# Nanobody swaps against a helical face of D271_07045

The nanobody covered a helical surface of UPF0342 protein D271_07045 from Ligilactobacillus saerimneri, where a hydrophobic patch lay beside a stretch of charged and polar side chains. All structures and binding outcomes here were computed, not measured.

Target sequence: MVNIYDTANQLQADLRQIKEYKELQAAFAALKEDEEAYAVFQELRKAQDELQKRQQDGSLADIKPEEAKKMHEIGQKAASFDAVKRLMEKERALSVVVDNIEQALFKPITELYES

Starting nanobody: EVQLVESGGGLVQPGGSLRLSCAASGFIFHSGHVIHWVRRAPGKGEELVARINLGDGDTYYADSVKGRFTISADISKNTAYLQMNSLRVEDTAVYYCARTHSIFILLEIFGEYDHWGQGTLVTVSS

The predicted pose of the binder on its target:
Amino acid sequence: MVNIYDTANQLQADLRQIKEYKELQAAFAALKEDEEAYAVFQELRKAQDELQKRQQDGSLADIKPEEAKKMHEIGQKAASFDAVKRLMEKERALSVVVDNIEQALFKPITELYES
Amino acid sequence: EVQLVESGGGLVQPGGSLRLSCAASGFIFHSGHVIHWVRRAPGKGEELVARINLGDGDTYYADSVKGRFTISADISKNTAYLQMNSLRVEDTAVYYCARTHSIFILLEIFGEYDHWGQGTLVTVSS
Repeated sequence: MVNIYDTANQLQADLRQIKEYKELQAAFAALKEDEEAYAVFQELRKAQDELQKRQQDGSLADIKPEEAKKMHEIGQKAASFDAVKRLMEKERALSVVVDNIEQALFKPITELYES
Repeated sequence: EVQLVESGGGLVQPGGSLRLSCAASGFIFHSGHVIHWVRRAPGKGEELVARINLGDGDTYYADSVKGRFTISADISKNTAYLQMNSLRVEDTAVYYCARTHSIFILLEIFGEYDHWGQGTLVTVSS
């Protein structure tokens, strides 16, 4: 008898052990040790969160041009740090693994609708 | 194999409308996906036009298209759409559909798309 949830727990455990996960984990640790890069990364996340809040409460149109310019400048500054570049590289590498797993997982279901 | 196929482009006069479609195959749209419309006009780099987070329905529009363009998705058809109204000559571009996973924060923020379509040409001229 197959226990699909035991298989899912094993997949989670295996994910923690693959190269791409470990490298992403190390990239986060390296980012946190780079105080300047980490501070800009936190500014970037705060700006992203503010945009989402304004969209949810309907105040997105209240963003002034100078605020939008400042958000763009934070993004450009963040992208200039090696620690942020490396973190994004490791996100990209893990995203390929996640995509392959998703395709394999959904294939039996998508096949039912491809008649 | 994962594919995004754009369609619906063409020649329209200023003030006209077009509806672009982005059909996904090889995967099913789900709540972890963010779908983007990006355009590339002659002499300009890539511009994010609109995006929709399939998890919460949140949308974003570039200032240049706000109020004129609407992004939507029909998950039952595995297709995303861009409704373009009140078209202007400066909207002339090749329009691309692209995908990200929302869990990868930097990829989402910086628009590092994991899959792209082939593009569909929109020409606005009198």

Numbering ran sequentially along each chain, without an antibody scheme. Each mutant carried swaps in the parent sequence, the best binder up to that point.

## G26F, H101Y, F104Y and L107N

In CDR1, G26 grazed target Q103. In CDR3, H101 hydrogen-bonded to target E102, F104 lay across target E91, L94, S95 and V98, and L107 touched target M88, E91 and R92. The swaps left the predicted hold on the target far looser than the parent sequence's.

The mutant could not be placed reliably, so no contacts explained the loss and no single swap could be blamed.

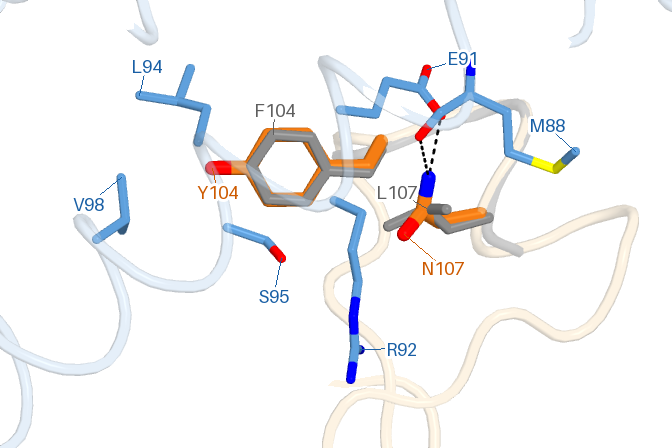
F104Y and L107N, with old side chains in gray, new ones in orange, and target residues including M88, E91 and L94 in blue. Only one of the repeated predictions is pictured each time, with dashes for its possible hydrogen bonds; some don't hold up in repeat predictions, and the text doesn't count them.

## E112W

In CDR3, E112 formed a salt bridge with target R92. The binder bearing E112W underperformed the parent sequence in predicted binding.

The tryptophan only brushed target M88, while binder D114 took over the bridge to R92. A bulky ring was probably a poor substitute for a polar partner here.

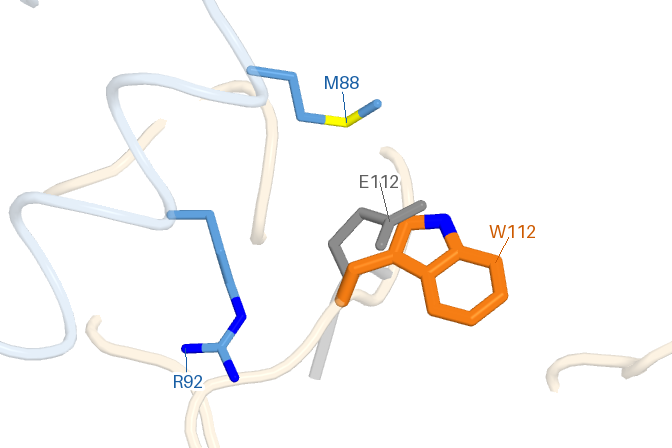
E112W beside target M88 and R92.

## H30K, R51Q, F104Y and L106R

H30 in CDR1 contacted target E102 and F106, and R51 in CDR2 grazed target Q48. F104 covered the patch around target L94, while nearby L106 nestled among target F41, V84, L87, M88 and E91. Introducing these swaps was predicted to lower binding sharply.

No dependable complex emerged. Arginine in a hydrophobic pocket was a plausible cause, since burying charge is costly, but it was not tested alone.

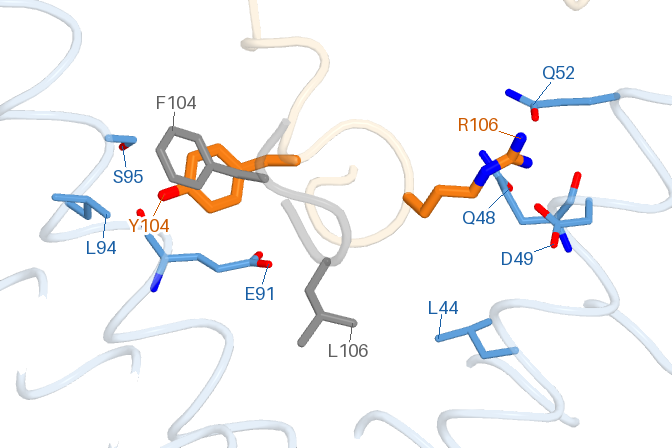
L106R and F104Y laid onto the parent sequence's pose, with target residues including L44, Q48, E91 and L94.

## E112Y

Tyrosine replaced the glutamate that bridged to target R92. The E112Y mutant was expected to bind about as avidly as the parent sequence, which was retained.

The tyrosine barely reached R92, and binder L107 lost contact with target M88. The salt bridge therefore seemed dispensable. Tyrosine's smaller ring and hydroxyl may have suited this site better than tryptophan had.

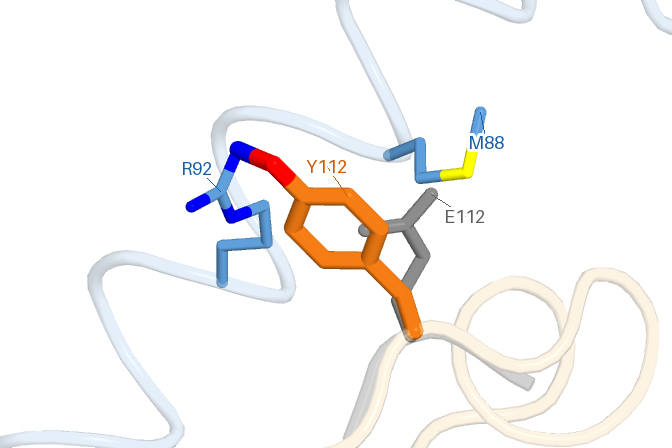
E112Y beside target M88 and R92.

## D58N, E108T and F110L

D58 in CDR2 rested against target Q55. In CDR3, E108 had no steady partner, and F110 sat against target L44, G75, A79 and M88. This variant gained predicted affinity and became the parent sequence.

L110 kept the phenylalanine's partners, suggesting that a ring was unnecessary. N58 met target Q52, and T108 remained free. Binder R51 gained a hydrogen bond to target Q48, while target D99 gained contact with binder H101 and lost its bond to binder H115. No swap could be credited individually.

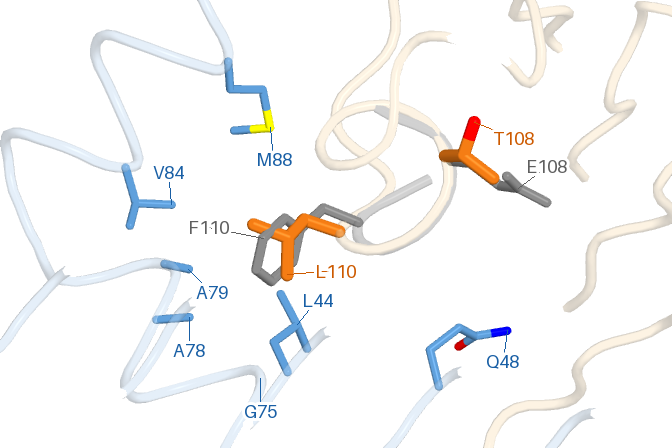
F110L and E108T, with target residues including L44, G75, A79 and M88.

## T59Y, F104I, L106M and L107R

T59 in CDR2 hydrogen-bonded to target Q55, while F104, L106 and L107 surrounded target E91, both leucines bonding to it through their backbones. The model indicated severely impaired binding.

The mutant's position was uncertain. Changing these neighboring hydrophobic side chains together may have spoiled the fit of CDR3.

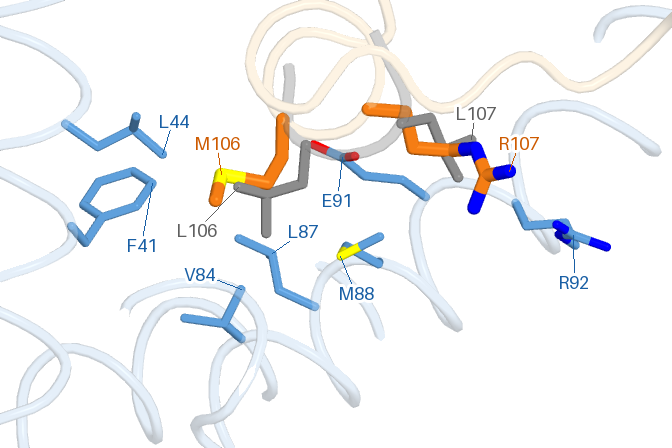
L106M and L107R, with target residues including F41, L87, M88 and E91.

## H101Y, F104Y, I105V and D114S

Within CDR3, H101 contacted target V98, D99 and E102, and F104 also reached V98. I105 touched target R45 and made a backbone bond to target E91, while D114 grazed target R92. These swaps left the modelled grip much weaker.

Y101 hydrogen-bonded to target D99 and E102, and V105 added target F41. However, Y104 lost V98, binder H30 lost target F106, and binder H33 lost its bond to E102. The additions apparently did not compensate, perhaps because Y104 brought a hydroxyl to a partly nonpolar patch.

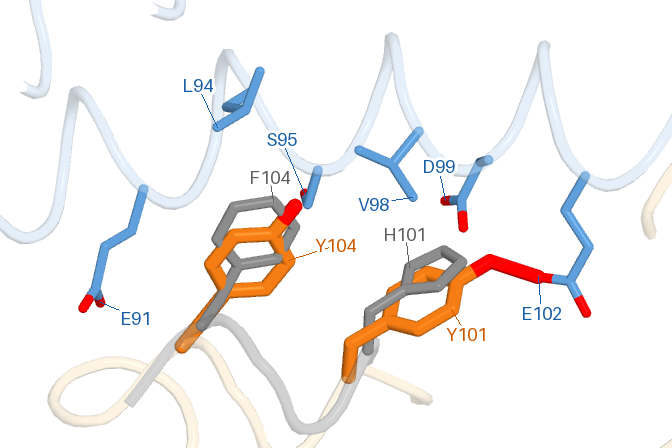
H101Y and F104Y, with target residues including L94, V98, D99 and E102.

## I28N

I28 in CDR1 leaned on target T110. The binder bearing I28N outperformed the parent sequence in predicted binding and replaced it.

N28 had no steady target contact. Elsewhere, binder V2 met target D99, the backbone of binder Y113 bonded to target R92, and binder D114 met target S95. Binder H30, H33 and R51 lost contacts with target F106, E102 and Q48, respectively. The benefit seemed indirect, possibly a resettling of the interface.

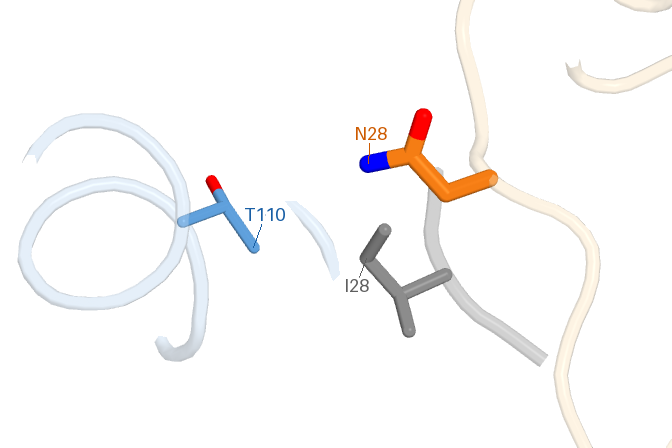
I28N with target T110.

## D56H, F104N, E112W and Y113S

D56 in CDR2 skimmed target Q55, F104 covered its usual patch, and both E112 and the backbone of Y113 engaged target R92. Introducing these swaps was expected to reduce binding greatly.

No reliable arrangement was found. E112W had already hurt alone, and losing the F104 ring probably added to the damage.

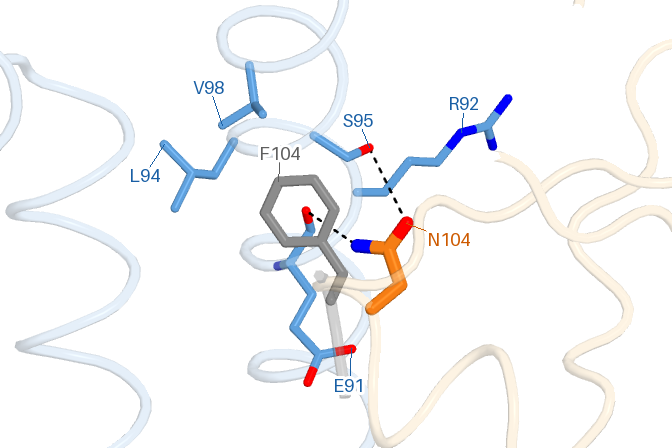
F104N with target E91, R92, L94, S95 and V98.

## N58R, I109L and D114N

N58 grazed target Q55, I109 in CDR3 pressed against target L44, R45 and Q48, and D114 touched target S95. This mutant was predicted to bind less avidly than the parent sequence.

The binder shifted. L109 kept only Q48, R58 skimmed target Q52 and Q56, N114 had no steady partner, and binder Y113 lost its bond to target R92. Thinner CDR3 packing may have outweighed new contacts from binder H101.

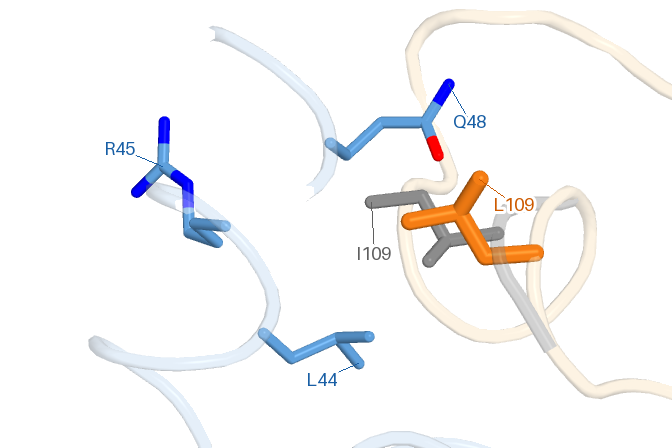
I109L with target L44, R45 and Q48.

## F104N

F104, spanning target E91, L94, S95 and V98, was changed alone. The F104N variant lost much of its predicted affinity.

Asparagine hydrogen-bonded to S95 but gave up the ring's packing, although binder I103 now touched V98. A small polar group apparently could not replace a broad nonpolar face against this helix.

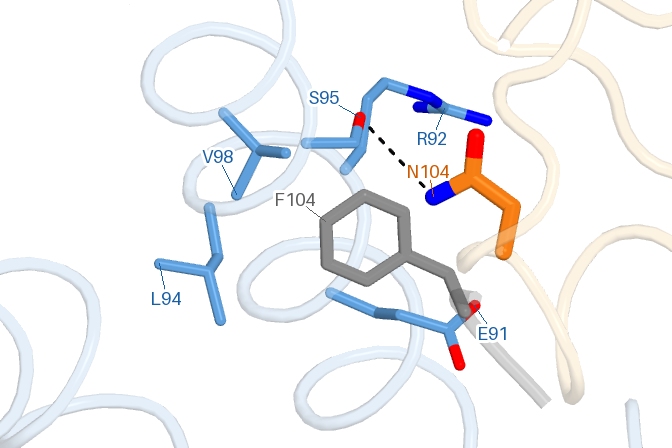
F104N with target E91, R92, L94, S95 and V98.

## H33D

H33 in CDR1 lay just within reach of target E102. The model reported impaired binding for H33D.

Aspartate found no steady partner, and binder V2 lost target D99. Repulsion from the acidic D99 and E102 was a possible reason.

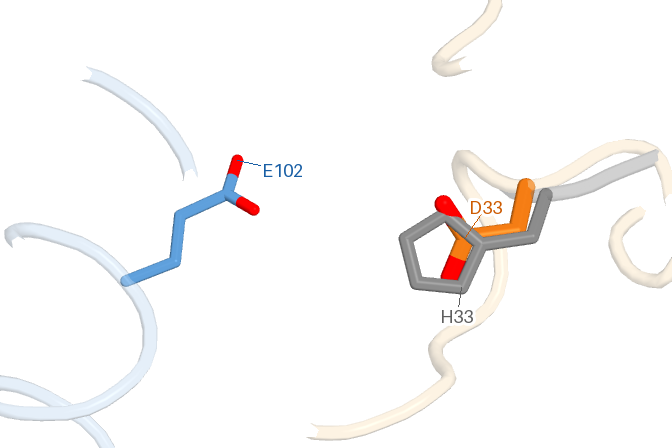
H33D with target E102.

## N58D, F104L, L106K and I109L

N58 skimmed target Q55, F104 covered target L94 and its neighbors, L106 filled the pocket by target F41, and I109 touched target L44, R45 and Q48. The swaps left the computed hold far looser.

Without a trustworthy placement, new contacts could not be read. Lysine in the hydrophobic pocket and removal of the F104 ring were both plausible contributors.

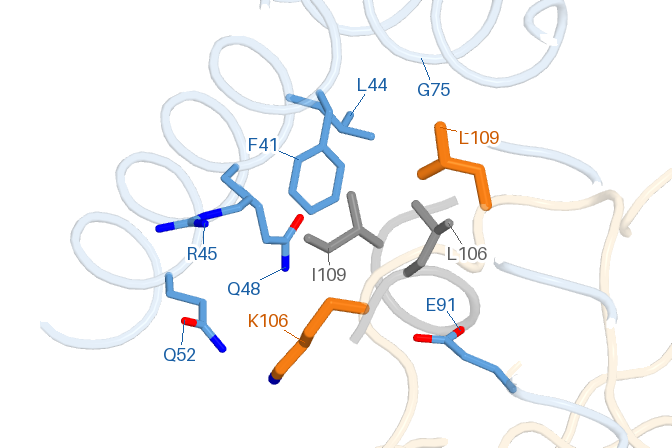
L106K and I109L laid onto the parent sequence's pose, with target residues including F41, L44, Q48 and E91.

## V34I, S102A, I105Q and E112Q

V34 in CDR1 and S102 in CDR3 had no steady target contacts. I105 grazed target E91, while E112 touched target M88 and bridged to target R92. The binder bearing these swaps surpassed the parent sequence in predicted binding and was carried forward.

Q112 kept M88 and hydrogen-bonded to R92, again suggesting that charge was optional. Q105 still only grazed E91, and I34 and A102 remained unengaged. The contacts did not explain the gain.

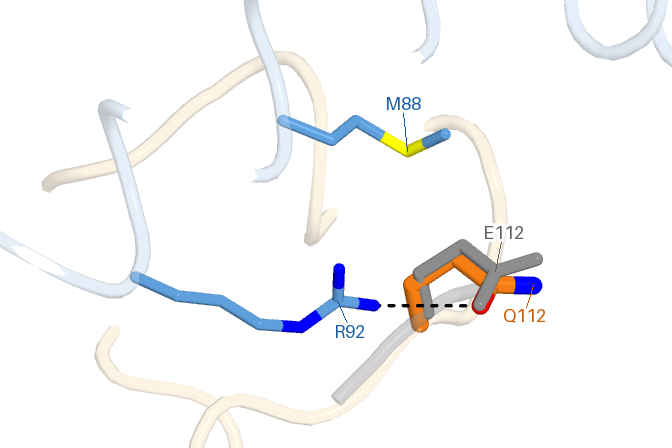
E112Q beside target M88 and R92.

## G26H, H30N, N58T and F104Q

G26 and N58 brushed target Q103 and Q55, respectively, H30 bonded to target E102, and F104 spanned target E91, L94, S95 and V98. Introducing these swaps was predicted to lower binding steeply.

N30 preserved the E102 bond, while H26 and T58 lacked steady partners. Q104 touched target E91, R92 and S95 but missed L94 and V98, and binder L106 lost target V84. Reduced hydrophobic packing was the likeliest explanation.

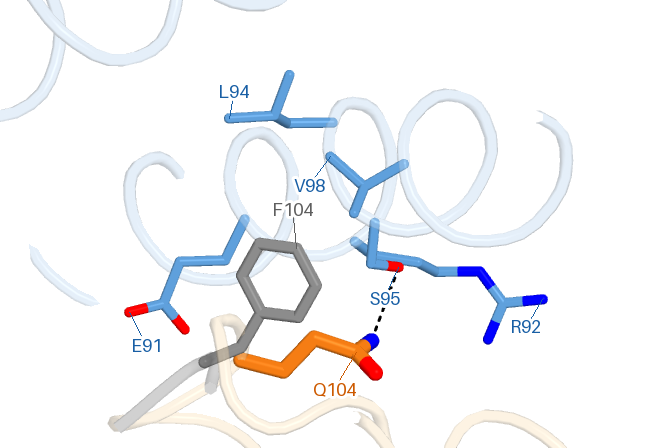
F104Q with target E91, R92, L94, S95 and V98.

## The resulting design and the target's preferences

The best design carried I28N, V34I, D58N, S102A, I105Q, E108T, F110L and E112Q. It was predicted to bind far better than the starting nanobody, with a confidently modelled interface.

Final nanobody: EVQLVESGGGLVQPGGSLRLSCAASGFNFHSGHIIHWVRRAPGKGEELVARINLGDGNTYYADSVKGRFTISADISKNTAYLQMNSLRVEDTAVYYCARTHAIFQLLTILGQYDHWGQGTLVTVSS

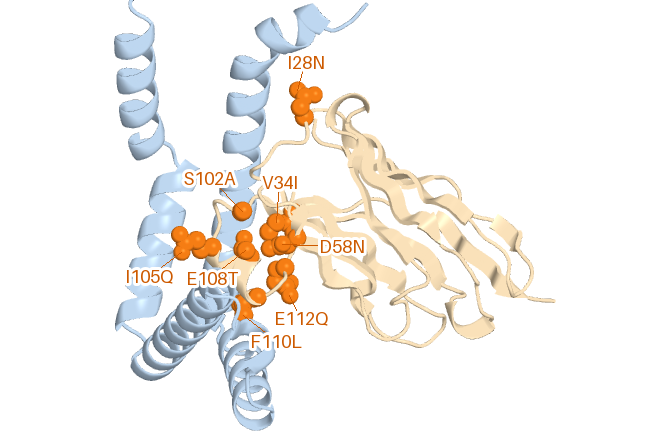
The final complex, with the target in pale blue, the binder in pale orange, and side chains that differ from the start as orange spheres.

The predictions favored a hydrophobic CDR3 laid against the helices. Binder F104 covered target L94 and V98, binder L106 filled the pocket by target F41, and the backbones of binder L106 and L107 bonded to target E91. Binder I109 and L110 extended the packing to target L44.

Around this core, the favored design used polar partners: binder H30 and H101 for target E102, binder R99 for target D99, and binder Q112 and the Y113 backbone for target R92. Asparagine was preferred over isoleucine at binder position 28.

The predictions argued against tryptophan at binder position 112, aspartate at 33 and, less certainly, positive charge at 106. Above all, they favored keeping F104: every mutant that replaced it fared far worse, although only asparagine was tested alone.